How can a binder cover exposed hydrophobic side chains while also accommodating the charges around them? That is the problem posed by this site on the Mth938-like domain-containing protein from Marinicauda, where leucine, isoleucine and alanine on a helical surface lie beside arginine and acidic residues.

Target sequence: MARRERAPDAPLPIDAFGDGGFRIAGRRHEGSILLFAGEVHPWPRGDAAGPKDVAAADLSLFLDAADRPDVLVLGVGPAMRHPATELRKALREAGIGLEVADTPAACRLYNLIAGESRRVGAALMAV

Starting nanobody sequence: DVQLQASGGGSVQAGGSLRLSCVASQNLSDDVVMGWYRQVPGSQRERVALIVEDVIMYAGSVEGRFTISRDNAKNSIYLQMNNLKPEDSAVYYCRADDGRDYWGQGTQVTVSS

In silico complex, binder last:
């Protein structure tokens, strides 16, 4: 019996980051991205916005999902910077645990959590 | 090739404190994710606390009571556990992840009423 590689909505591993983009499950993606439900989505505002400018509307992929992630990892660029308090509150009220890190640490944290088969998403500013 | 040794478990009364230690057999860079997990028999291991660089994450059930820390000079992480509850009784495991998983042997924590 052939073994399935993964479920269609299983978290995608982040293979690499840098040079303004990411390699996700073997494919290159330019610019900032959102990861959820086995998909990679472009996040153009992540390329232009600072961490304090990230709004709930930027994260509608997660907030409006029928089956929301338990944890969202936010990668805020090359150095740690904090998002607005309002964003943290919005995610908490939706039952989503927000973890904030610089993008390199966020990628490593996301991969660890995703390997546990927990519902996890990521919003990652490119570095 | 990396070995993790967890220690510091024991028995305490509810409300007590314990400090767990995990020593790595070699120097691990700050970008390695390290942390503590716990397991009650018959259940899956649950994440308790993680640390990578300056980022710390806690499970909601332990936030405010437990503190993870790292001492790179000693290749160690610690878990300070305060205000312990019977629900915290478990085998505690340390973990490191540099792209490969490394697990310690575990140390028993027992909290009695």
């Amino acid at each position: 019996m052939a073994r399935r590689e993964r479920a269609p909505d299983a978290p995608l591993p982040i293979d690499a980051f840098g040079d303004g983009g990411f390699r996700i499950a073997g494919r290159r993606h330019e610019g900032s991205i959102l990861l959820f439900a086995g998909e990679v989505h472009p996040w153009p505002r992540g390329d232009a916005a600072g961490p304090k400018d990230v709004a709930a509307a930027d994260l509608s992929l997660f907030l409006d999902a029928a089956d929301r992630p338990d944890v969202l990892v936010l990668g805020v660029g090359p150095a740690m910077r904090h998002p607005a308090t309002e964003l943290r509150k919005a995610l908490r009220e939706a039952g989503i645990g927000l973890e904030v890190a610089d993008t390199p640490a966020a990628c490593r944290l996301y991969n660890l959590i995703a390997g546990e088969s927990r519902r996890v998403g990521a919003a990652l500013m490119a570095v | 090739d990396v070995q993790l040794q967890a220690s510091g478990g024991g028995s305490v009364q509810a409300g007590g404190s314990l400090r767990l230690s995990c020593v790595a057999s070699q120097n691990l860079s700050d970008d390695v994710v390290m942390g503590w997990y716990r397991q009650v028999p018959g259940s899956q291991r649950e994440r308790v606390a993680l640390i990578v660089e300056d980022v710390i994450m806690y499970a909601g059930s332990v936030e405010g009571r437990f503190t993870i820390s790292r001492d790179n000079a000693k290749n160690s992480i610690y878990l300070q556990m305060n205000n312990l509850k019977p629900e915290d009784s478990a085998v505690y495991y340390c973990r490191a992840d540099d792209g490969r998983d490394y697990w310690g042997q575990g140390t028993q924590v027992t909290v009695s009423s």

All structures and effects on binding here are computed, not measured. Numbering runs sequentially along each chain, with no antibody scheme.

Initially, binder V33, L50, V52 and M57 cover target A105, L109, L112 and I113. Binder D31 and E53 form salt bridges with target R108, and binder R47 and R95 with target E116. Each design is built on and compared with the reference, the best design so far.

## Design 1: V33F, V52L

Binder V33, in CDR1, rests against target R108 and L112, while V52, in CDR2, touches target A105. Carrying V33F and V52L, the nanobody is predicted to bind more weakly than the reference. No reliable pose emerges, so crowding by the larger side chains is only a possibility.

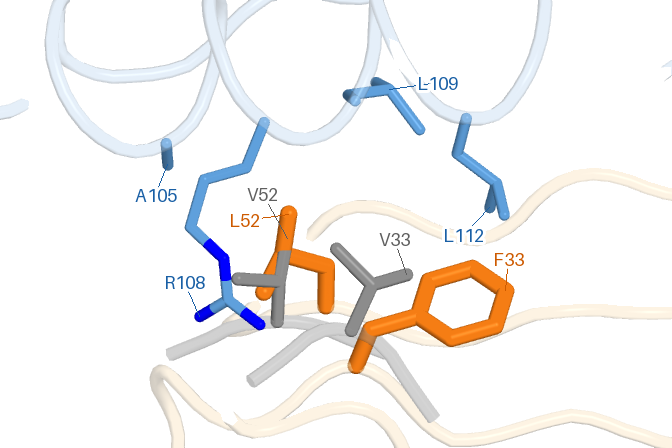
V33F and V52L near target A105, R108, L109 and L112, with old side chains gray, new ones orange and target residues blue. In every panel, a dashed line is a polar contact in that particular model; the description keeps to bonds found in a majority of the models.

## Design 2: V55I, R95T

Binder V55, in CDR2, touches target A101; R95, in CDR3, lies against target L112 and pairs with E116. The predicted consequence of V55I and R95T is weakened binding. The complex cannot be modelled with confidence, though threonine may be too short to cover L112.

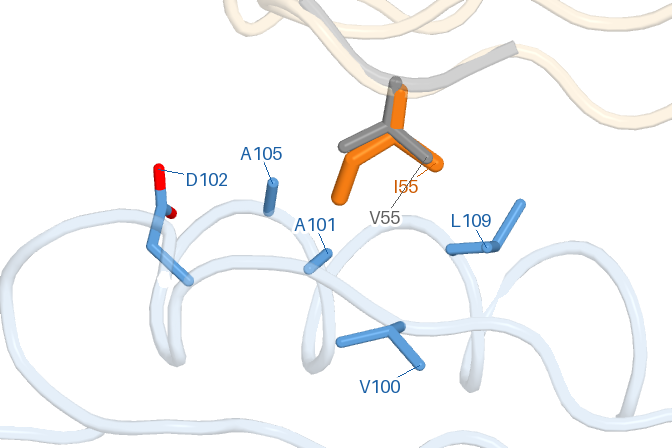
V55I, overlaid on the reference pose, near target A101 and A105.

## Design 3: V33T, E53N

Binder V33 contacts target R108 and L112; E53, in CDR2, pairs with R108 but sits near the target's acidic D102. V33T with E53N weakens computed binding. The pose is uncertain; a hydroxyl may be unwelcome beside L112.

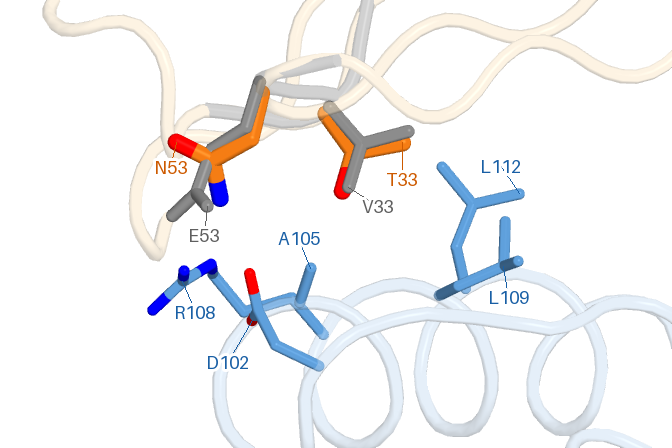
V33T and E53N, overlaid on the reference pose, near target D102, R108 and L112.

## Design 4: V33I, M57R

Binder V33 sits on target R108 and L112, and M57, in CDR2, on target V71, E99 and I113. With V33I and M57R, the nanobody is expected to bind far more strongly, and it becomes the reference.

I33 additionally reaches target L109. R57 keeps I113 and forms a salt bridge with E99, although binder Y37 loses its hydrogen bond to target E116. Fuller hydrophobic packing, the new charge pair or both could explain the gain.

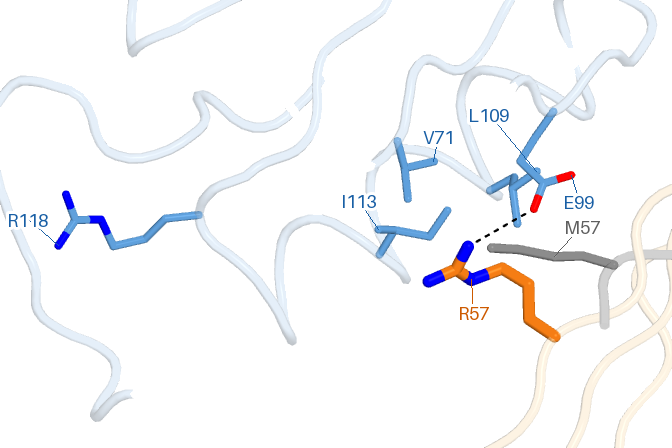
M57R near target V71, E99 and I113.

## Design 5: D31E, R95L, D97W

Binder D31, in CDR1, touches target D102 and makes a backbone hydrogen bond with R108. In CDR3, R95 now only grazes target L112, and D97 pairs with R108. The computed result of D31E, R95L and D97W is greatly weakened binding. Without a dependable pose, contacts cannot explain it.

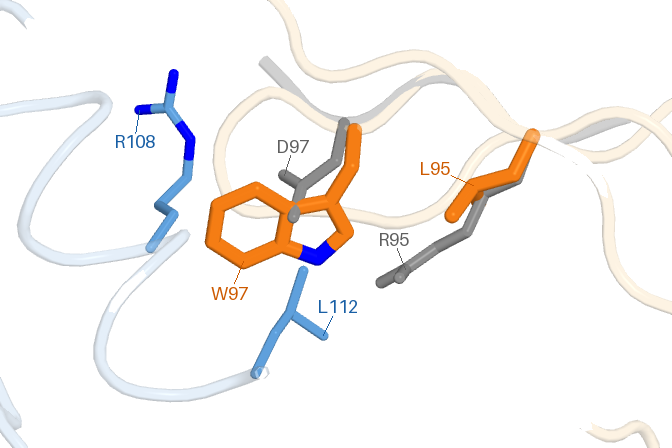
R95L and D97W, overlaid on the reference pose, near target R108 and L112.

## Design 6: D54E, R57M, D97W

Binder D54, in CDR2, brushes target M80 and H82; R57 engages target E99 and I113, and D97 target R108. Together, D54E, R57M and D97W strengthen predicted binding, and all three are carried forward.

The pose shifts. W97 lies against target N111 and L112, M57 touches E99 and I113, and E54 makes no lasting contact. Binder Y37 regains its hydrogen bond to target E116. The broad indole ring plausibly helps offset two lost salt bridges, but its effect is not isolated.

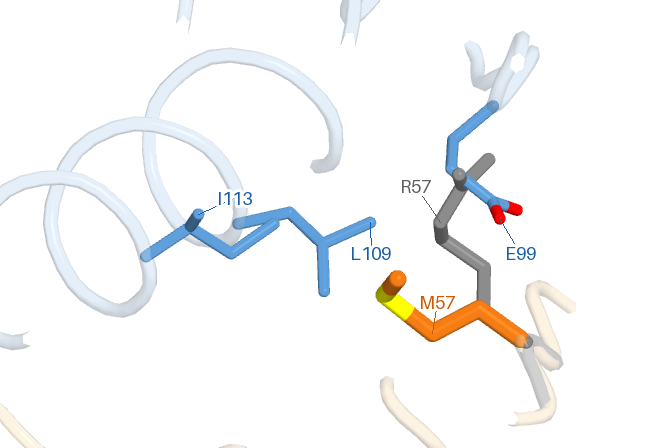
R57M near target E99, L109 and I113, with the old binder overlaid on the new pose.

## Design 7: V55A, R95G

Binder V55 covers target A101 and A105, while R95 again engages target L112 and E116. Bearing V55A and R95G, the nanobody is predicted to be a much weaker binder. No trustworthy pose results, but both substitutions remove atoms that covered hydrophobic surface, a likely cost.

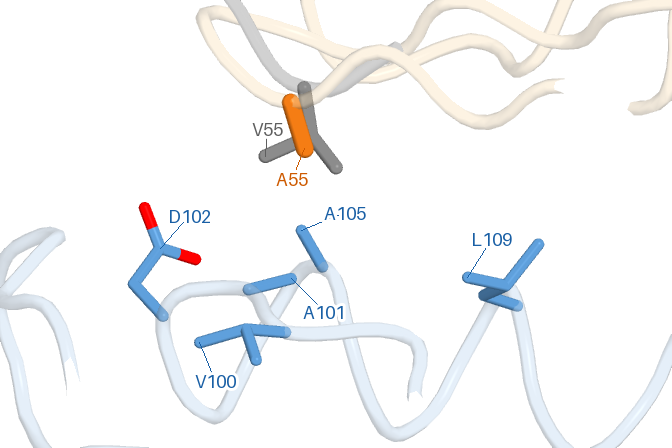
V55A near target A101, A105 and L109.

## Design 8: D31E, E53G

Binder D31 touches target R108 and shares a backbone hydrogen bond with it; E53 pairs with R108 close to target D102. The modelled consequence of D31E and E53G is strengthened binding, giving a new reference.

The longer E31 now makes the salt bridge to R108, and G53 has no persistent contact. The pair may preserve attraction to the arginine while relieving repulsion from D102.

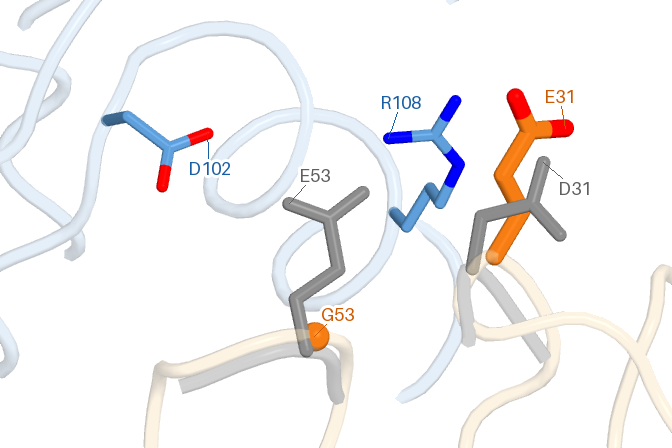
D31E and E53G near target D102 and R108.

## Design 9: S29P, R100S

Neither binder S29, in CDR1, nor binder R100, in CDR3, steadily touches the target. S29P with R100S leaves predicted binding about as it is, and the reference stands. The new residues also lack steady contacts. Binder E31 loses its salt bridge to target R108, apparently at little cost.

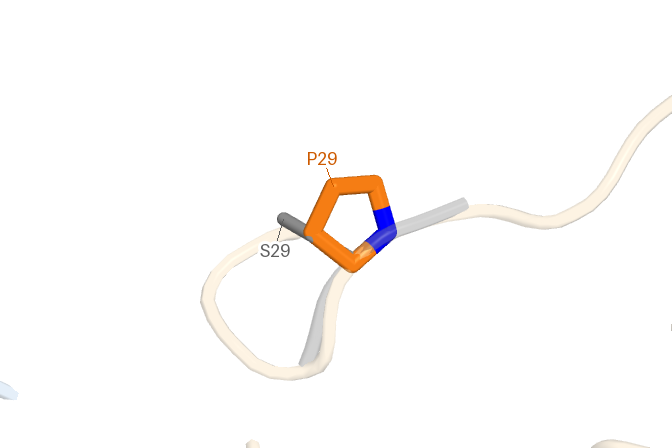
S29P, with no target residue near enough to be drawn.

## Design 10: V52I, V55E, M57K

Along CDR2, V52 touches target L109, V55 target A101 and A105, and M57 target E99 and I113. Carrying V52I, V55E and M57K, the nanobody is expected to bind far more weakly.

Yet contacts appear: I52 adds A105, K57 pairs with E99, and E55 and K57 hydrogen-bond to the target backbone. However, E55 brings negative charge beside target D102, binder E31 leaves target R108, and binder I33 leaves L109. Repulsion, lost packing and the cost of stripping water from charges may outweigh the new bonds.

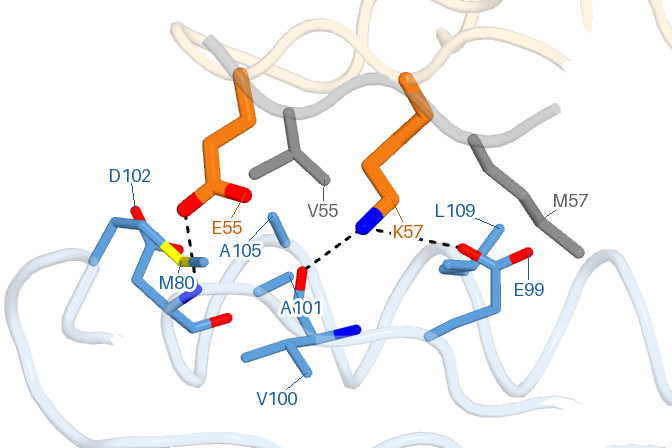
V55E and M57K near target E99, V100, A101 and D102.

## Design 11: L50M, M57F

Binder L50, in CDR2, nestles against target L109 and L112; M57 meets target E99 and I113. The predicted effect of L50M and M57F is sharply weakened binding.

M50 only skims L112, while F57 trades I113 for target A101 and L109. Binder I33 and V52 both lose L109. The substitutions remain hydrophobic, which suggests that shape matters too.

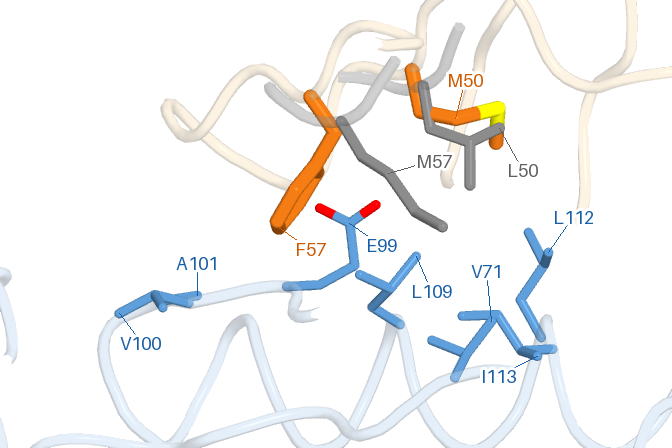
L50M and M57F near target E99, A101, L109, L112 and I113.

## Design 12: V52L, W97D

Binder V52 contacts target L109, and W97 covers target N111 and L112. V52L with W97D greatly weakens computed binding.

L52 spreads over target A105, R108 and L109, while binder I33 loses L109. D97 keeps L112 and gains a backbone hydrogen bond with R108, but misses N111. Either a crowded position 52 or the missing ring could be responsible.

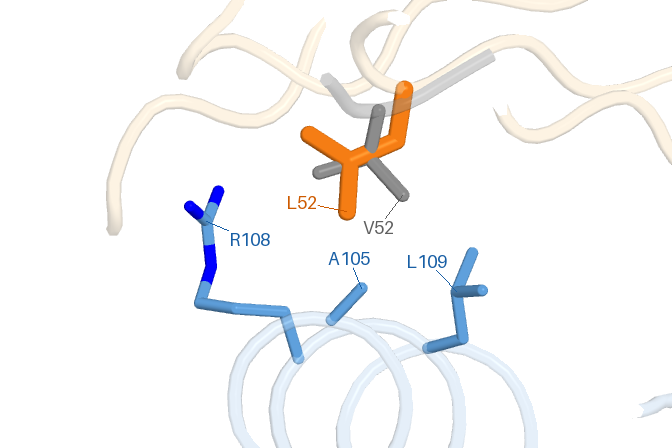
V52L near target A105, R108 and L109.

## Design 13: S29P, R95L

Binder S29 has no stable target contact; R95 touches target L112 and pairs with E116. With S29P and R95L, the nanobody is predicted to bind more strongly, and it becomes the reference.

L95 keeps L112, P29 makes no steady contact, and binder E31 again loses its salt bridge. Leucine may cover L112 at a lower desolvation cost, while framework Y37 and R47 still satisfy E116. Design 9 hints that S29P adds little, though neither substitution is tested alone. R95L also appears in design 5, so a combination's outcome need not apply to each member.

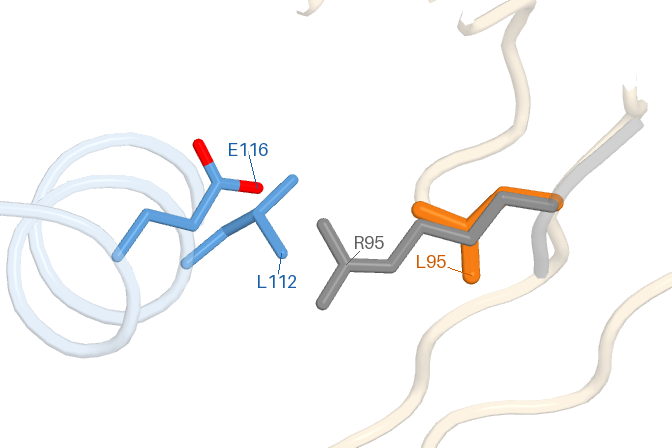
R95L near target L112 and E116.

## Design 14: M57R, Y58K

Binder M57 rests on target E99 and I113, and its neighbour Y58 grazes E99. The computed consequence of M57R and Y58K is much weaker binding. No convincing pose is available to explain it. Since design 4 accommodates R57, the cause may be K58 or the changed surroundings.

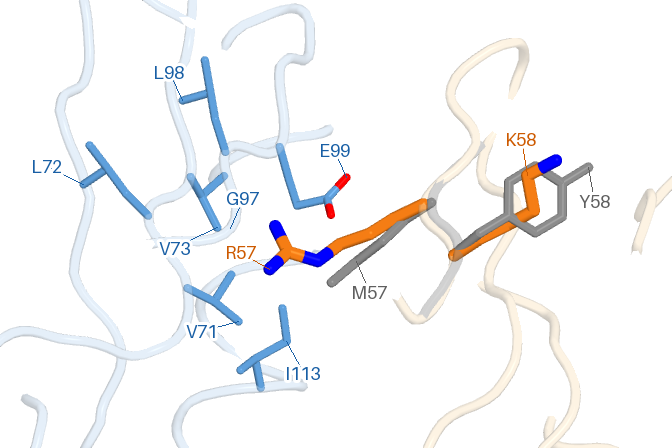
M57R and Y58K, overlaid on the reference pose, near target V71, E99 and I113.

## Design 15: V52I, W97D

Binder V52 now touches target A105 and L109, and W97 target N111 and L112. V52I with W97D greatly reduces predicted affinity.

I52 exchanges L109 for target R108, and D97 hardly reaches L112. Binder I33 and L50 also lose L109, suggesting that the hydrophobic centre loosens.

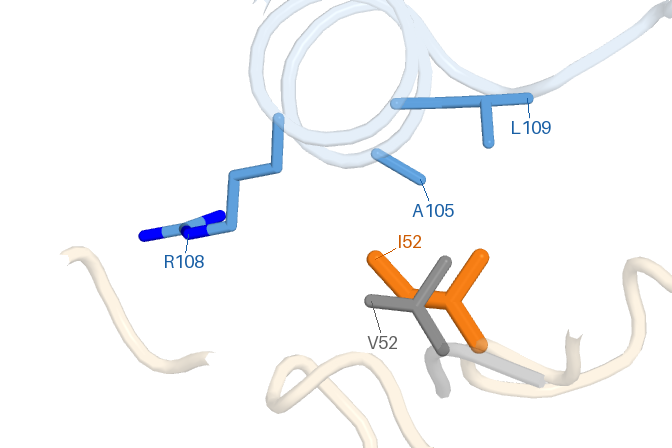
V52I near target A105, R108 and L109.

## Design 16: V52Y, L95F

Binder V52 sits against target A105 and L109, and L95 against target L112. Carrying V52Y and L95F, the nanobody is modelled as a far weaker binder.

F95 retains L112. Y52 keeps A105 and hydrogen-bonds to target R108, but both it and binder L50 lose L109. The rings may be too bulky for close packing.

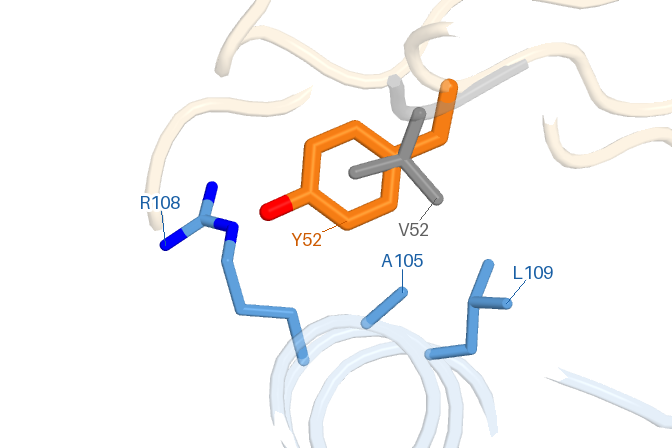
V52Y near target A105, R108 and L109.

## Design 17: V52L, W97D

In the reference containing L95, binder V52 meets target A105 and L109, and W97 target N111 and L112. The expected result of V52L and W97D is greatly weakened binding.

L52 keeps both partners, but D97 touches only L112, binder L50 loses L109, and binder R47 loses target I113. Disturbed neighbouring contacts may contribute. W97D always accompanies a change at position 52, so their effects cannot be separated.

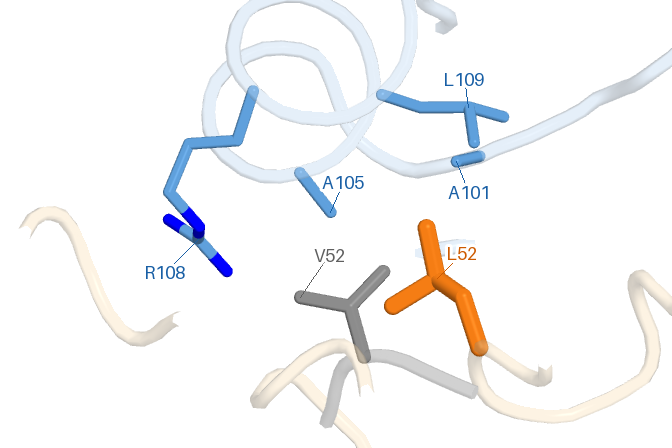
V52L near target A101, A105, R108 and L109.

## What the predictions favor

Design 13 is the best overall, with far stronger predicted binding than the start and a confidently modelled interface. It carries S29P, D31E, V33I, E53G, D54E, R95L and D97W.

Final sequence: DVQLQASGGGSVQAGGSLRLSCVASQNLPDEVIMGWYRQVPGSQRERVALIVGEVIMYAGSVEGRFTISRDNAKNSIYLQMNNLKPEDSAVYYCLAWDGRDYWGQGTQVTVSS

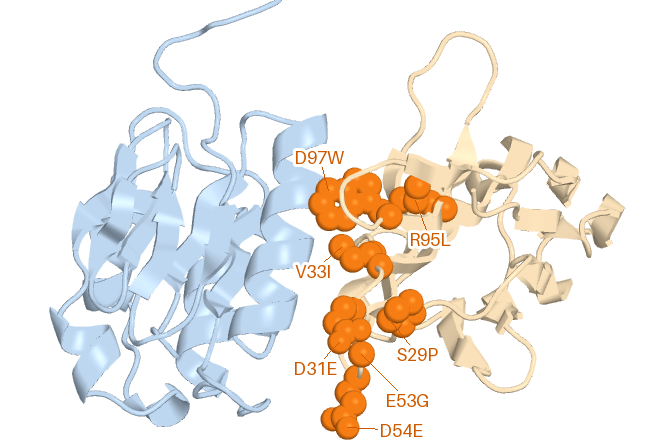
The final complex, with the target pale blue, the binder pale orange and side chains that differ from the start as orange spheres.

Because substitutions always come in groups, preferences at single positions are inferences. The predictions favor a fitted hydrophobic cover: binder I33 and L50 on target L109 and L112, compact valines at binder 52 and 55 around target A105, and binder M57 on target E99 and I113, although arginine also fits there in one setting. Binder L95 and W97 complete the cover of L112, with the tryptophan extending to target N111.

At the rim, they favor binder Y37 and R47 as polar partners for target E116, and binder E31 against target R108, without an acid at binder 53 or 55 near target D102. They argue against enlarging position 52, shrinking 95 to threonine or glycine, replacing W97 with aspartate, and adding polar bonds at the expense of packing around target L109.